An arginine near the amino terminus of the target stands out in this site, ringed by three acidic side chains from the binder. The target is a mycothiol-dependent maleylpyruvate isomerase metal-binding domain-containing protein from Actinomycetes, and the binder is an 81-residue minibinder that meets it with two helices. All structures and binding effects here are predicted by computation, and none is measured.

Target sequence: MERDEVWQHTVDQRLALREVLRDLTAEEWEQPSLCAGWRVRDVAAHVISGPQLGLVNTVKVMGGMWRGYNGMILRDGRRRGSVPVADILAQYDEWAEVPKGPLTVTHVEPLIDAIVHTQDIVRPLGRTVEAPPEAAAVAADRVRTLAYLFGTRRLFSELRMVATDTAWTRGTGRELRAPMTELLMLCTGRPMADATV

Starting binder: GKKKKLRKKLIKEFEDLFEKIHEKYLDVEEKMQKKVNENDDSENGDDLIDKFFKFDMTLFTLFFAAMFLLAAIIEYIVANA

Backbone model:
């Protein structure tokens, strides 16, 4: 998949998420997400922070790494998520269509971020946003290379994962068949929505 | 002032440099990703994942260190302007 196509999928996911966020109640913004320690508002703010990170902002965020990498990311998300909801939404209006991400990652990490964190928001709220299976497969292949960071490296030695909605097969072991987005969520250490169908 | 303007100029020049480096990084990562994908269920694929993860962590560490060193160089230059 070409870089411009990957960026278009990332933008489409950011825009789809924005439309859900515009429809949320005040109570929904305060709900826990699938990301431990982050509310829905914190995840939403984190997703739109990617295109805003320049050199200076990246250095400032990473300056807290001495207190631990996960703690650094958690604090930055909580800080960004603590501004008024209207300001979070205004960031989507300004940045959702900007095909930029941190200079420390590939163009695929923003796609992972957009797809997976959209699910981290919408699944606890009982809302639905779909990702194209082909985009979720590209994201999952990058997650497989980064599997140590997600704590899921063993899954690829224990499971032969087979997507039901696109041509994607990875890993060895017990066969698990599911839609591509569900396999992506599993590879990132999240529960699948429905493993019985 | 003059110091703020100099800082802004230096940051912009270094951002342009890192964007060029980032383009080369993307080319390398696409080649590596293709090799991993072609070996999706073999012992060679598992070895490639481990090797490329170590490479990615090395690049991340070097890039992070370079960004901190760059920040220090900018502040040194600005302080002595």
């Amino acid at each position: 998949m070409e870089r411009d196509e990957v960026w278009q999928h990332t933008v489409d996911q950011r825009l789809a998420l924005r439309e859900v966020l515009r429809d949320l109640t005040a109570e929904e913004w305060e709900q826990p997400s699938l990301c431990a320690g982050w509310r829905v508002r914190d995840v939403a703010a984190h997703v739109i922070s990617g295109p805003q990170l320049g050199l200076v902002n990246t250095v400032k965020v990473m300056g807290g790494m001495w207190r631990g990498y996960n703690g650094m990311i958690l604090r930055d998300g909580r800080r960004r998520g603590s501004v008024p909801v209207a300001d979070i939404l205004a960031q989507y209006d300004e940045w959702a269509e900007v095909p930029k991400g941190p200079l420390t990652v590939t163009h695929v990490e923003p796609l992972i971020d957009a797809i997976v964190h959209t699910q981290d928001i919408v699944r606890p709220l009982g809302r639905t946003v779909e990702a194209p299976p082909e985009a979720a497969a590209v994201a999952a292949d990058r997650v497989r290379t980064l599997a140590y960071l997600f704590g899921t490296r063993r899954l690829f030695s224990e499971l032969r994962m087979v997507a039901t909605d696109t041509a994607w097969t990875r890993g060895t072991g017990r066969e698990l068949r599911a839609p591509m987005t569900e396999l992506l969520m599993l590879c990132t250490g999240r529960p699948m929505a429905d493993a019985t169908v | 002032g003059k110091k703020k303007k100099l800082r802004k100029k230096l940051i912009k020049e270094f951002e342009d440099l890192f964007e060029k480096i980032h383009e080369k990084y993307l080319d390398v990562e696409e080649k590596m990703q293709k090799k991993v994908n072609e070996n999706d269920d073999s012992e060679n694929g598992d070895d490639l994942i481990d090797k490329f993860f170590k490479f990615d962590m090395t690049l991340f560490t070097l890039f992070f260190a370079a960004m901190f060193l760059l920040a220090a160089i900018i502040e040194y230059i600005v302080a002595n302007a």

Each variant is made from the parent, the best design so far, and compared with it.

## Variant 1: positions 18, 50 and 60

The binder takes tyrosine in place of both Phe18 and Asp50, and glutamine in place of Phe60. On the target, Phe18 touches Leu55, Asp50 bonds to Tyr148 and Arg153, and Phe60 lies against Met62, Met65 and Thr104. The variant ranks about the same, so the parent stays. Tyr18 meets target Leu103, Tyr50 loses the Arg153 salt bridge, and Gln60 trades packing for a hydrogen bond to the Thr104 backbone. Gains and losses may cancel.

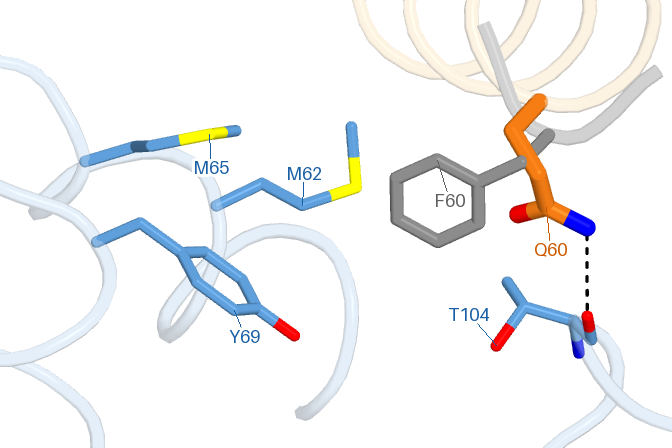
Glutamine (orange) in place of Phe60 (gray), with target Met62, Met65, Tyr69 and Thr104 in blue. Dashes in these pictures mark polar contacts in a single prediction; the text follows the consensus of the predictions, so the two can differ.

## Variant 2: positions 11, 26 and 52

Lysine goes in place of Ile11, phenylalanine in place of Leu26 and tyrosine in place of Phe52. Ile11 rests on target Val56, Leu26 on target Arg3 and Thr106, and Phe52 grazes target Thr145. The modelled interaction gets far weaker, and the variant is dropped. Lys11 keeps its partner, Phe26 adds target His107, and Tyr52 has no lasting contact. These contacts do not explain so large a loss.

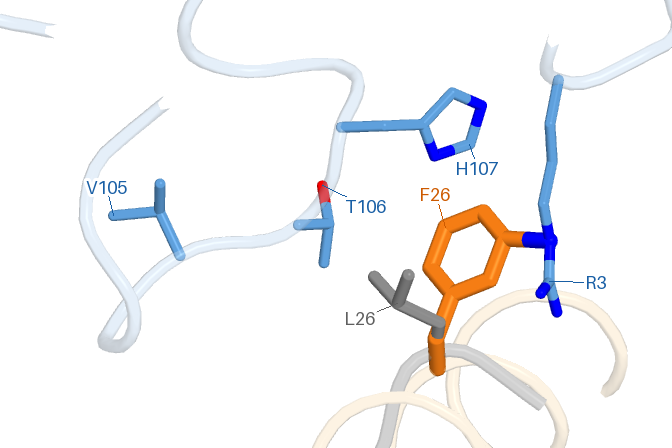
Phenylalanine in place of Leu26, with target Arg3, Thr106 and His107.

## Variant 3: position 11

Valine in place of Ile11 shortens the side chain lying on target Val56. The ranking hardly moves, and the parent stands. Val11 only brushes target Leu55 and Val56, suggesting that close packing here matters little.

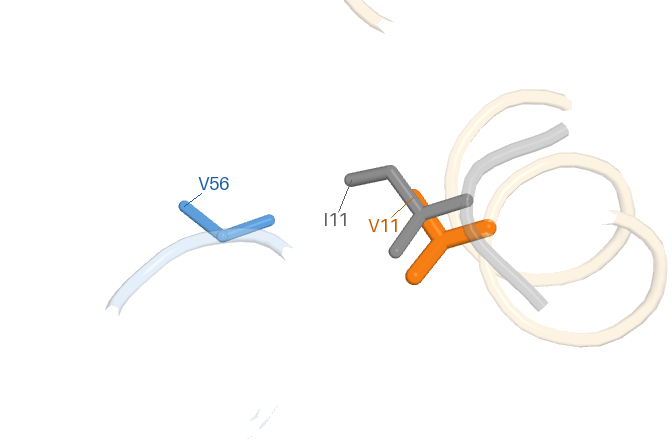
Valine in place of Ile11, with target Val56.

## Variant 4: position 64

Valine in place of Phe64 removes a ring that sits against target Met62. This variant is expected to be a stronger binder and becomes the parent. Val64 just reaches target Met62 and Met65, and distant hydrogen bonds to target Arg144 and Thr145 disappear. No new contact accounts for the gain, though the ring may have crowded the methionines.

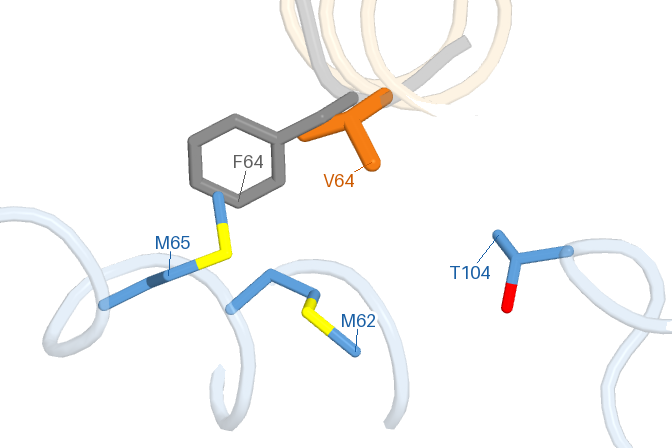
Valine in place of Phe64, with target Met62, Met65 and Thr104.

## Variant 5: position 33

Lysine goes in place of Gln33, which touches target Asp141 and hydrogen-bonds to its backbone. The result is less likely to bind, by the model, so glutamine stays. Lys33 keeps the packing but loses the bond, and binder Glu30 loses its salt bridge to target Arg3. A positive charge may sit poorly near target Arg142 and Arg144.

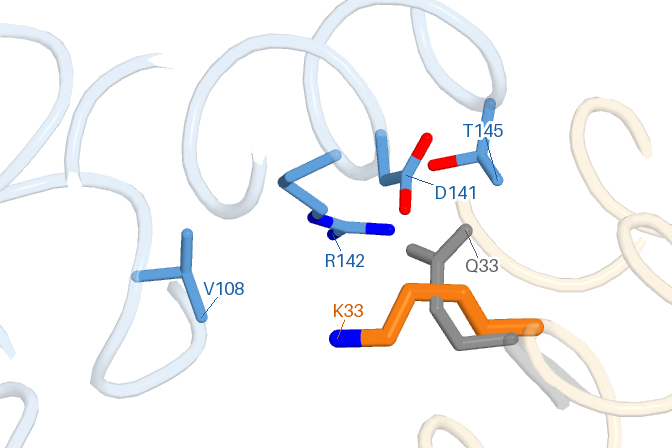
Lysine in place of Gln33, with target Asp141, Arg142 and Thr145.

## Variant 6: positions 15, 26 and 68

This variant has methionine in place of Glu15, aspartate in place of Leu26 and tryptophan in place of Phe68. On the target, Glu15 bonds to the Leu55 backbone, Leu26 touches Arg3 and Thr106, and Phe68 covers Val59, Met62 and Gly63. It ranks worse and is set aside. Asp26 gains hydrogen bonds to target Arg3 and His107, but Met15 loses the Leu55 bond and Trp68 misses Gly63. Binder Ile11 and Phe18 also lose packing, so the first helix may be less well seated.

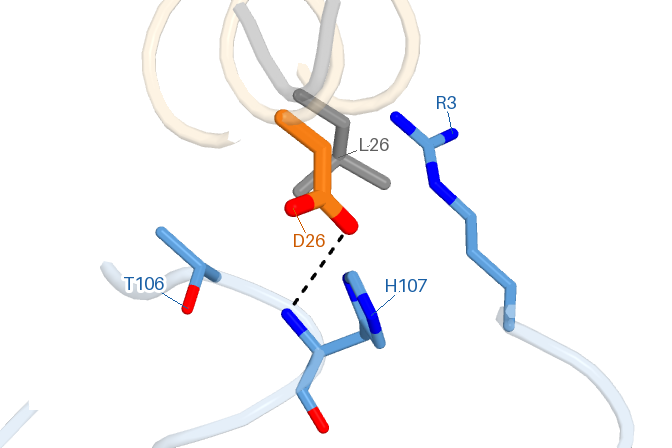
Aspartate in place of Leu26, with target Arg3, Thr106 and His107.

## Variant 7: positions 23, 30 and 68

Serine in place of Glu23 and lysine in place of Glu30 replace two salt-bridge partners of target Arg3. Tyrosine in place of Phe68 alters the ring over target Val59, Met62 and Gly63. Predicted binding is about level, leaving the parent unchanged. Both bridges go, but Lys30 pairs with target Glu2 and Tyr68 bonds to the target backbone at Met62 and Gly63, perhaps in compensation.

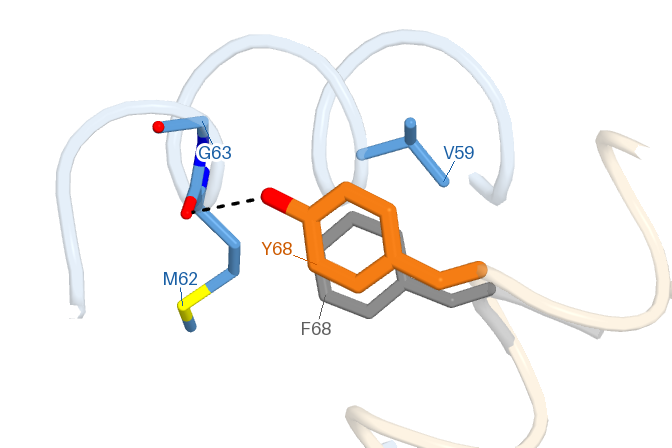
Tyrosine in place of Phe68, with target Val59, Met62 and Gly63.

## Variant 8: position 67

Glutamine goes in place of Met67, which lies across target Leu55, Thr58 and Val59. The two designs rank alike, and methionine remains. Gln67 keeps the first two contacts, so a polar chain of similar length seems tolerable.

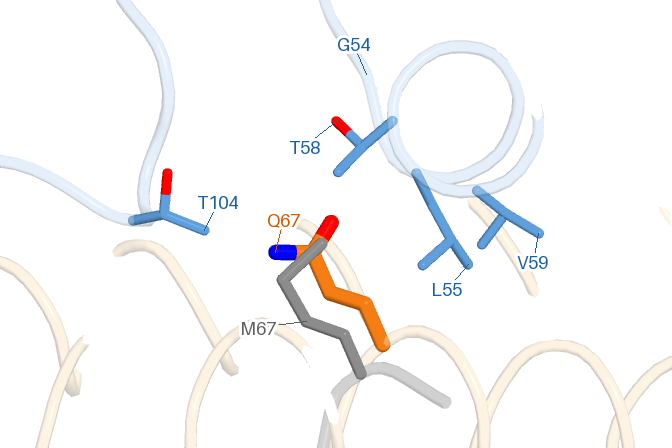
Glutamine in place of Met67, with target Leu55, Thr58 and Val59.

## Variant 9: position 25

Histidine in place of Tyr25 puts a smaller ring where the binder meets target Val105 and Thr106. The modelled interaction holds steady, and the parent is retained. His25 only skims Thr106, which suggests that the tyrosine packing contributes little.

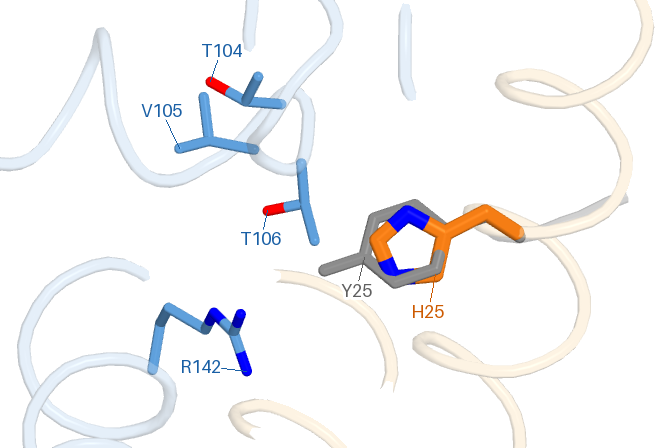
Histidine in place of Tyr25, with target Val105 and Thr106.

## Variant 10: positions 50, 53 and 56

The substitutions are glutamate in place of Asp50, leucine in place of Phe53 and proline in place of Asp56. On the target, Asp50 engages Tyr148 and Arg153, Phe53 presses on Tyr148 and Leu149, and Asp56 pairs with Arg142. The variant is expected to be a much weaker binder and is discarded. Glu50 and Pro56 make no stable contact, which removes two salt bridges, and Leu53 keeps only Tyr148. Proline probably also distorts the second helix, though the three effects cannot be separated.

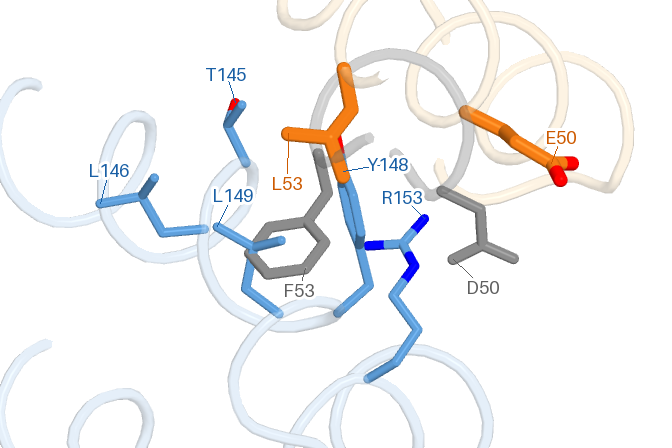
Leucine in place of Phe53 and glutamate in place of Asp50, with target Tyr148, Leu149 and Arg153.

## Variant 11: position 71

Valine goes in place of Ala71, which scarcely reaches target Val59. The modelled interaction gets stronger, making this the new parent. Val71 sits against target Leu55, Val56 and Val59, and its two added carbons probably fill space on this hydrophobic patch.

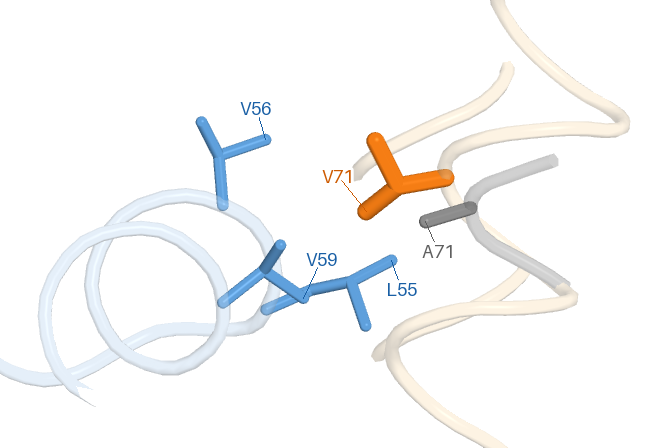
Valine in place of Ala71, with target Leu55, Val56 and Val59.

## Variant 12: position 59

Tyrosine goes in place of binder Leu59, which has no consistent target contact. By the model, the variant is about as likely to bind, and it is not adopted. Tyr59 hydrogen-bonds to the backbone of target Leu103 and touches target Thr104. The cost of removing water from these polar groups may offset the new bond.

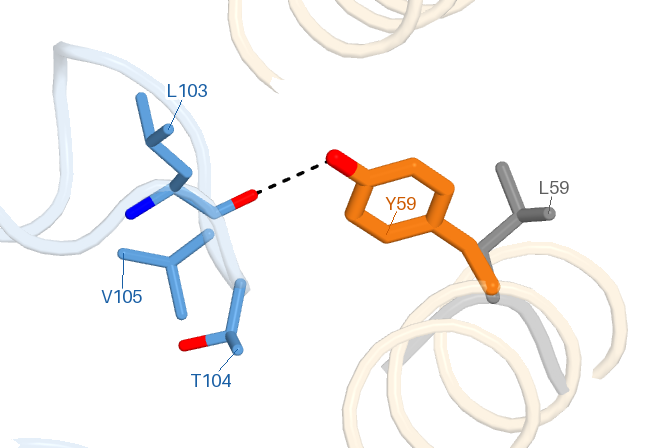
Tyrosine in place of Leu59, with target Leu103, Thr104 and Val105.

## Variant 13: positions 52, 59 and 63

Tyrosine in place of Leu59 now comes with threonine in place of Phe52 and methionine in place of Phe63. In the parent, Leu59 lacks a steady partner, Phe52 touches target Thr145, and Phe63 touches target Thr104. The combination ranks better, and all three substitutions carry forward. Thr52 keeps Thr145, Tyr59 repeats its backbone bond, and Met63 settles against target Leu103. Since tyrosine alone is neutral, the gain appears to need at least one of the other two. Removing a bulky ring may let the helix fit more closely.

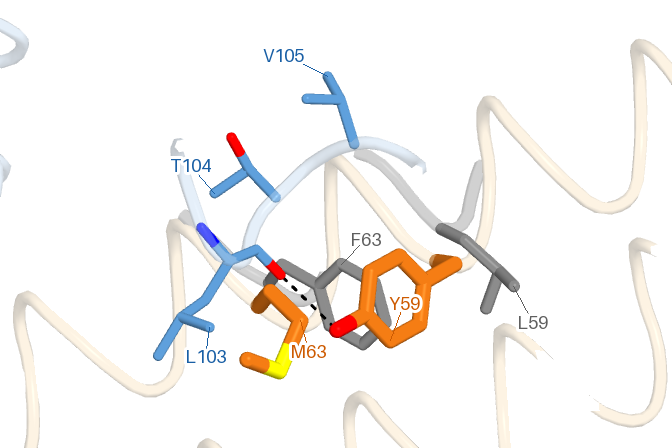
Methionine in place of Phe63 and tyrosine in place of Leu59, with target Leu103, Thr104 and Val105.

## Variant 14: positions 22, 37 and 41

The binder takes lysine in place of His22, isoleucine in place of Asn37 and glycine in place of loop residue Asp41. On the target, His22 touches Leu103 and bonds to the Val105 backbone, Asn37 meets the target's own Asp141, and binder Asp41 grazes Arg144. The rank is much the same, so the parent stays. Lys22 adds a backbone bond to target Pro102, Ile37 reaches target Arg170, and Gly41 brushes target Thr172. Lost packing at binder Glu30 may balance these gains.

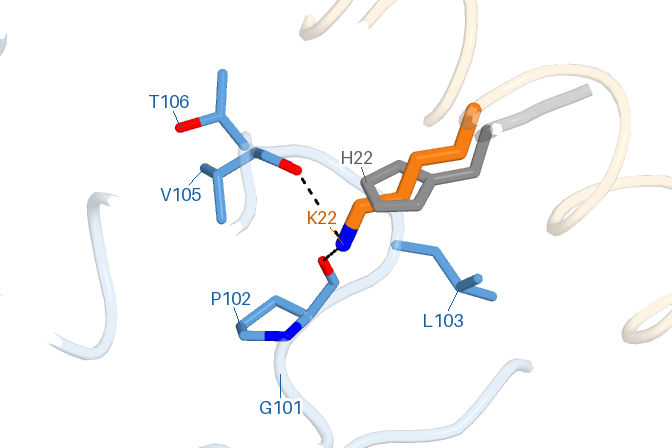
Lysine in place of His22, with target Pro102, Leu103, Val105 and Thr106.

## Variant 15: positions 40, 46 and 68

Tyrosine goes in place of Asp40, tryptophan in place of Asp46 and leucine in place of Phe68. On the target, Asp40 touches Arg170, Asp46 pairs with Arg153, and Phe68 spans Val59, Met62 and Gly63. Expected binding strength is similar, and none is kept. Tyr40 adds target Thr169, Trp46 exchanges the salt bridge for packing against target Arg153 and Phe156, and Leu68 retains only Val59. The new aromatic contacts may make up for the losses.

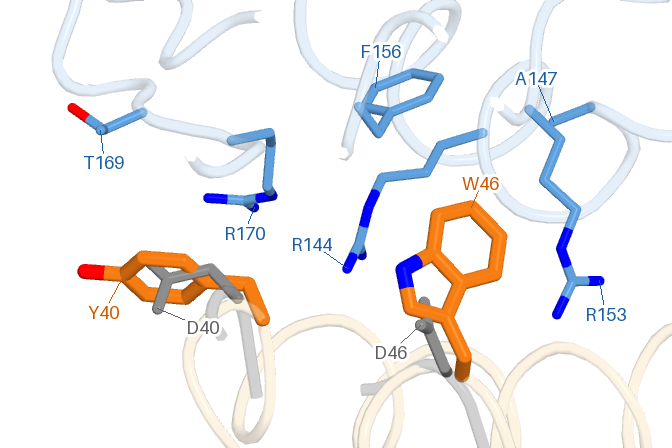
Tyrosine in place of Asp40 and tryptophan in place of Asp46, with target Arg153, Phe156, Thr169 and Arg170.

## Variant 16: position 41

Glycine in place of Asp41, this time alone, removes a side chain at the fringe of target Arg144. The variant ranks level with the parent, which stays. Gly41 lightly meets target Thr172, while binder Asp40 gains a salt bridge to Arg144 and two binder backbone bonds to that arginine vanish. The loop seems able to hold it in more than one way.

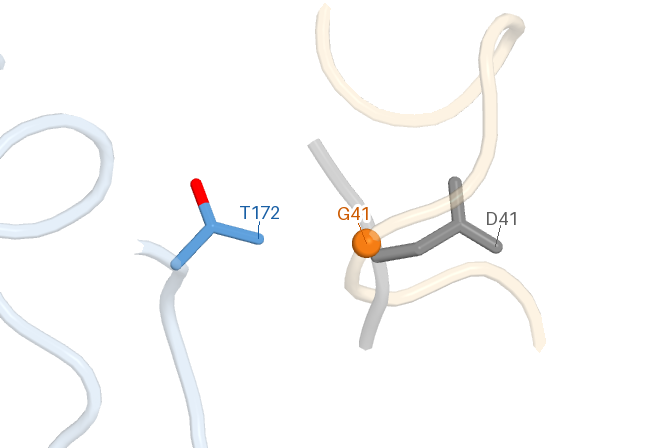
Glycine in place of Asp41, with target Thr172.

## What the predictions favor

Variant 13 is the best design and ranks far better than the start. It carries Thr52, Tyr59, Met63, Val64 and Val71, all on the second helix, and its interface is predicted with confidence.

Final binder: GKKKKLRKKLIKEFEDLFEKIHEKYLDVEEKMQKKVNENDDSENGDDLIDKTFKFDMTYFTLMVAAMFLLVAIIEYIVANA

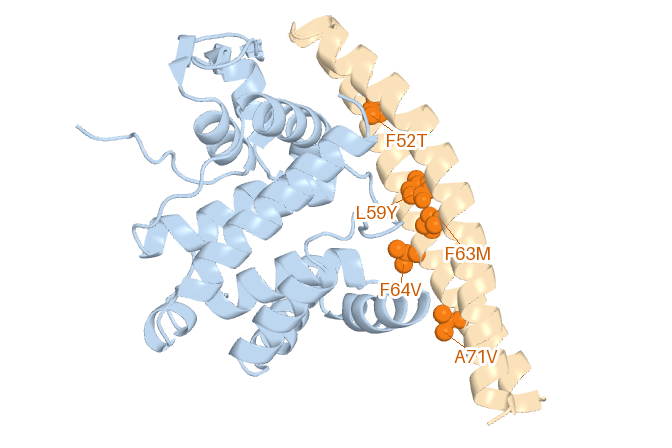
The final complex, with the target pale blue, the binder pale orange and the side chains that differ from the start as orange spheres.

The predictions favor hydrophobic side chains of moderate size along the binder's second helix: valine over phenylalanine at 64, facing target Met62, and valine over alanine at 71, facing target Leu55 and Val59. Binder Thr52, Tyr59 and Met63 are favored as a set, with the last two meeting the target loop at Leu103.

Elsewhere, the favored design answers the target's arginines with acids. Binder Glu23, Asp27 and Glu30 surround Arg3, Glu29 and Asp56 meet Arg142, and Asp46 and Asp50 meet Arg153, although several of these bridges can be traded for other contacts. It also keeps a neutral hydrogen-bonding glutamine at 33 and an aromatic ring at 53, against target Tyr148 and Leu149.

The model disfavors lysine at binder position 33. Proline at 56 is a likely liability, and lysine at 11 or replacements for Glu15 and Leu26 deserve caution, but the evidence against these comes only from combined substitutions.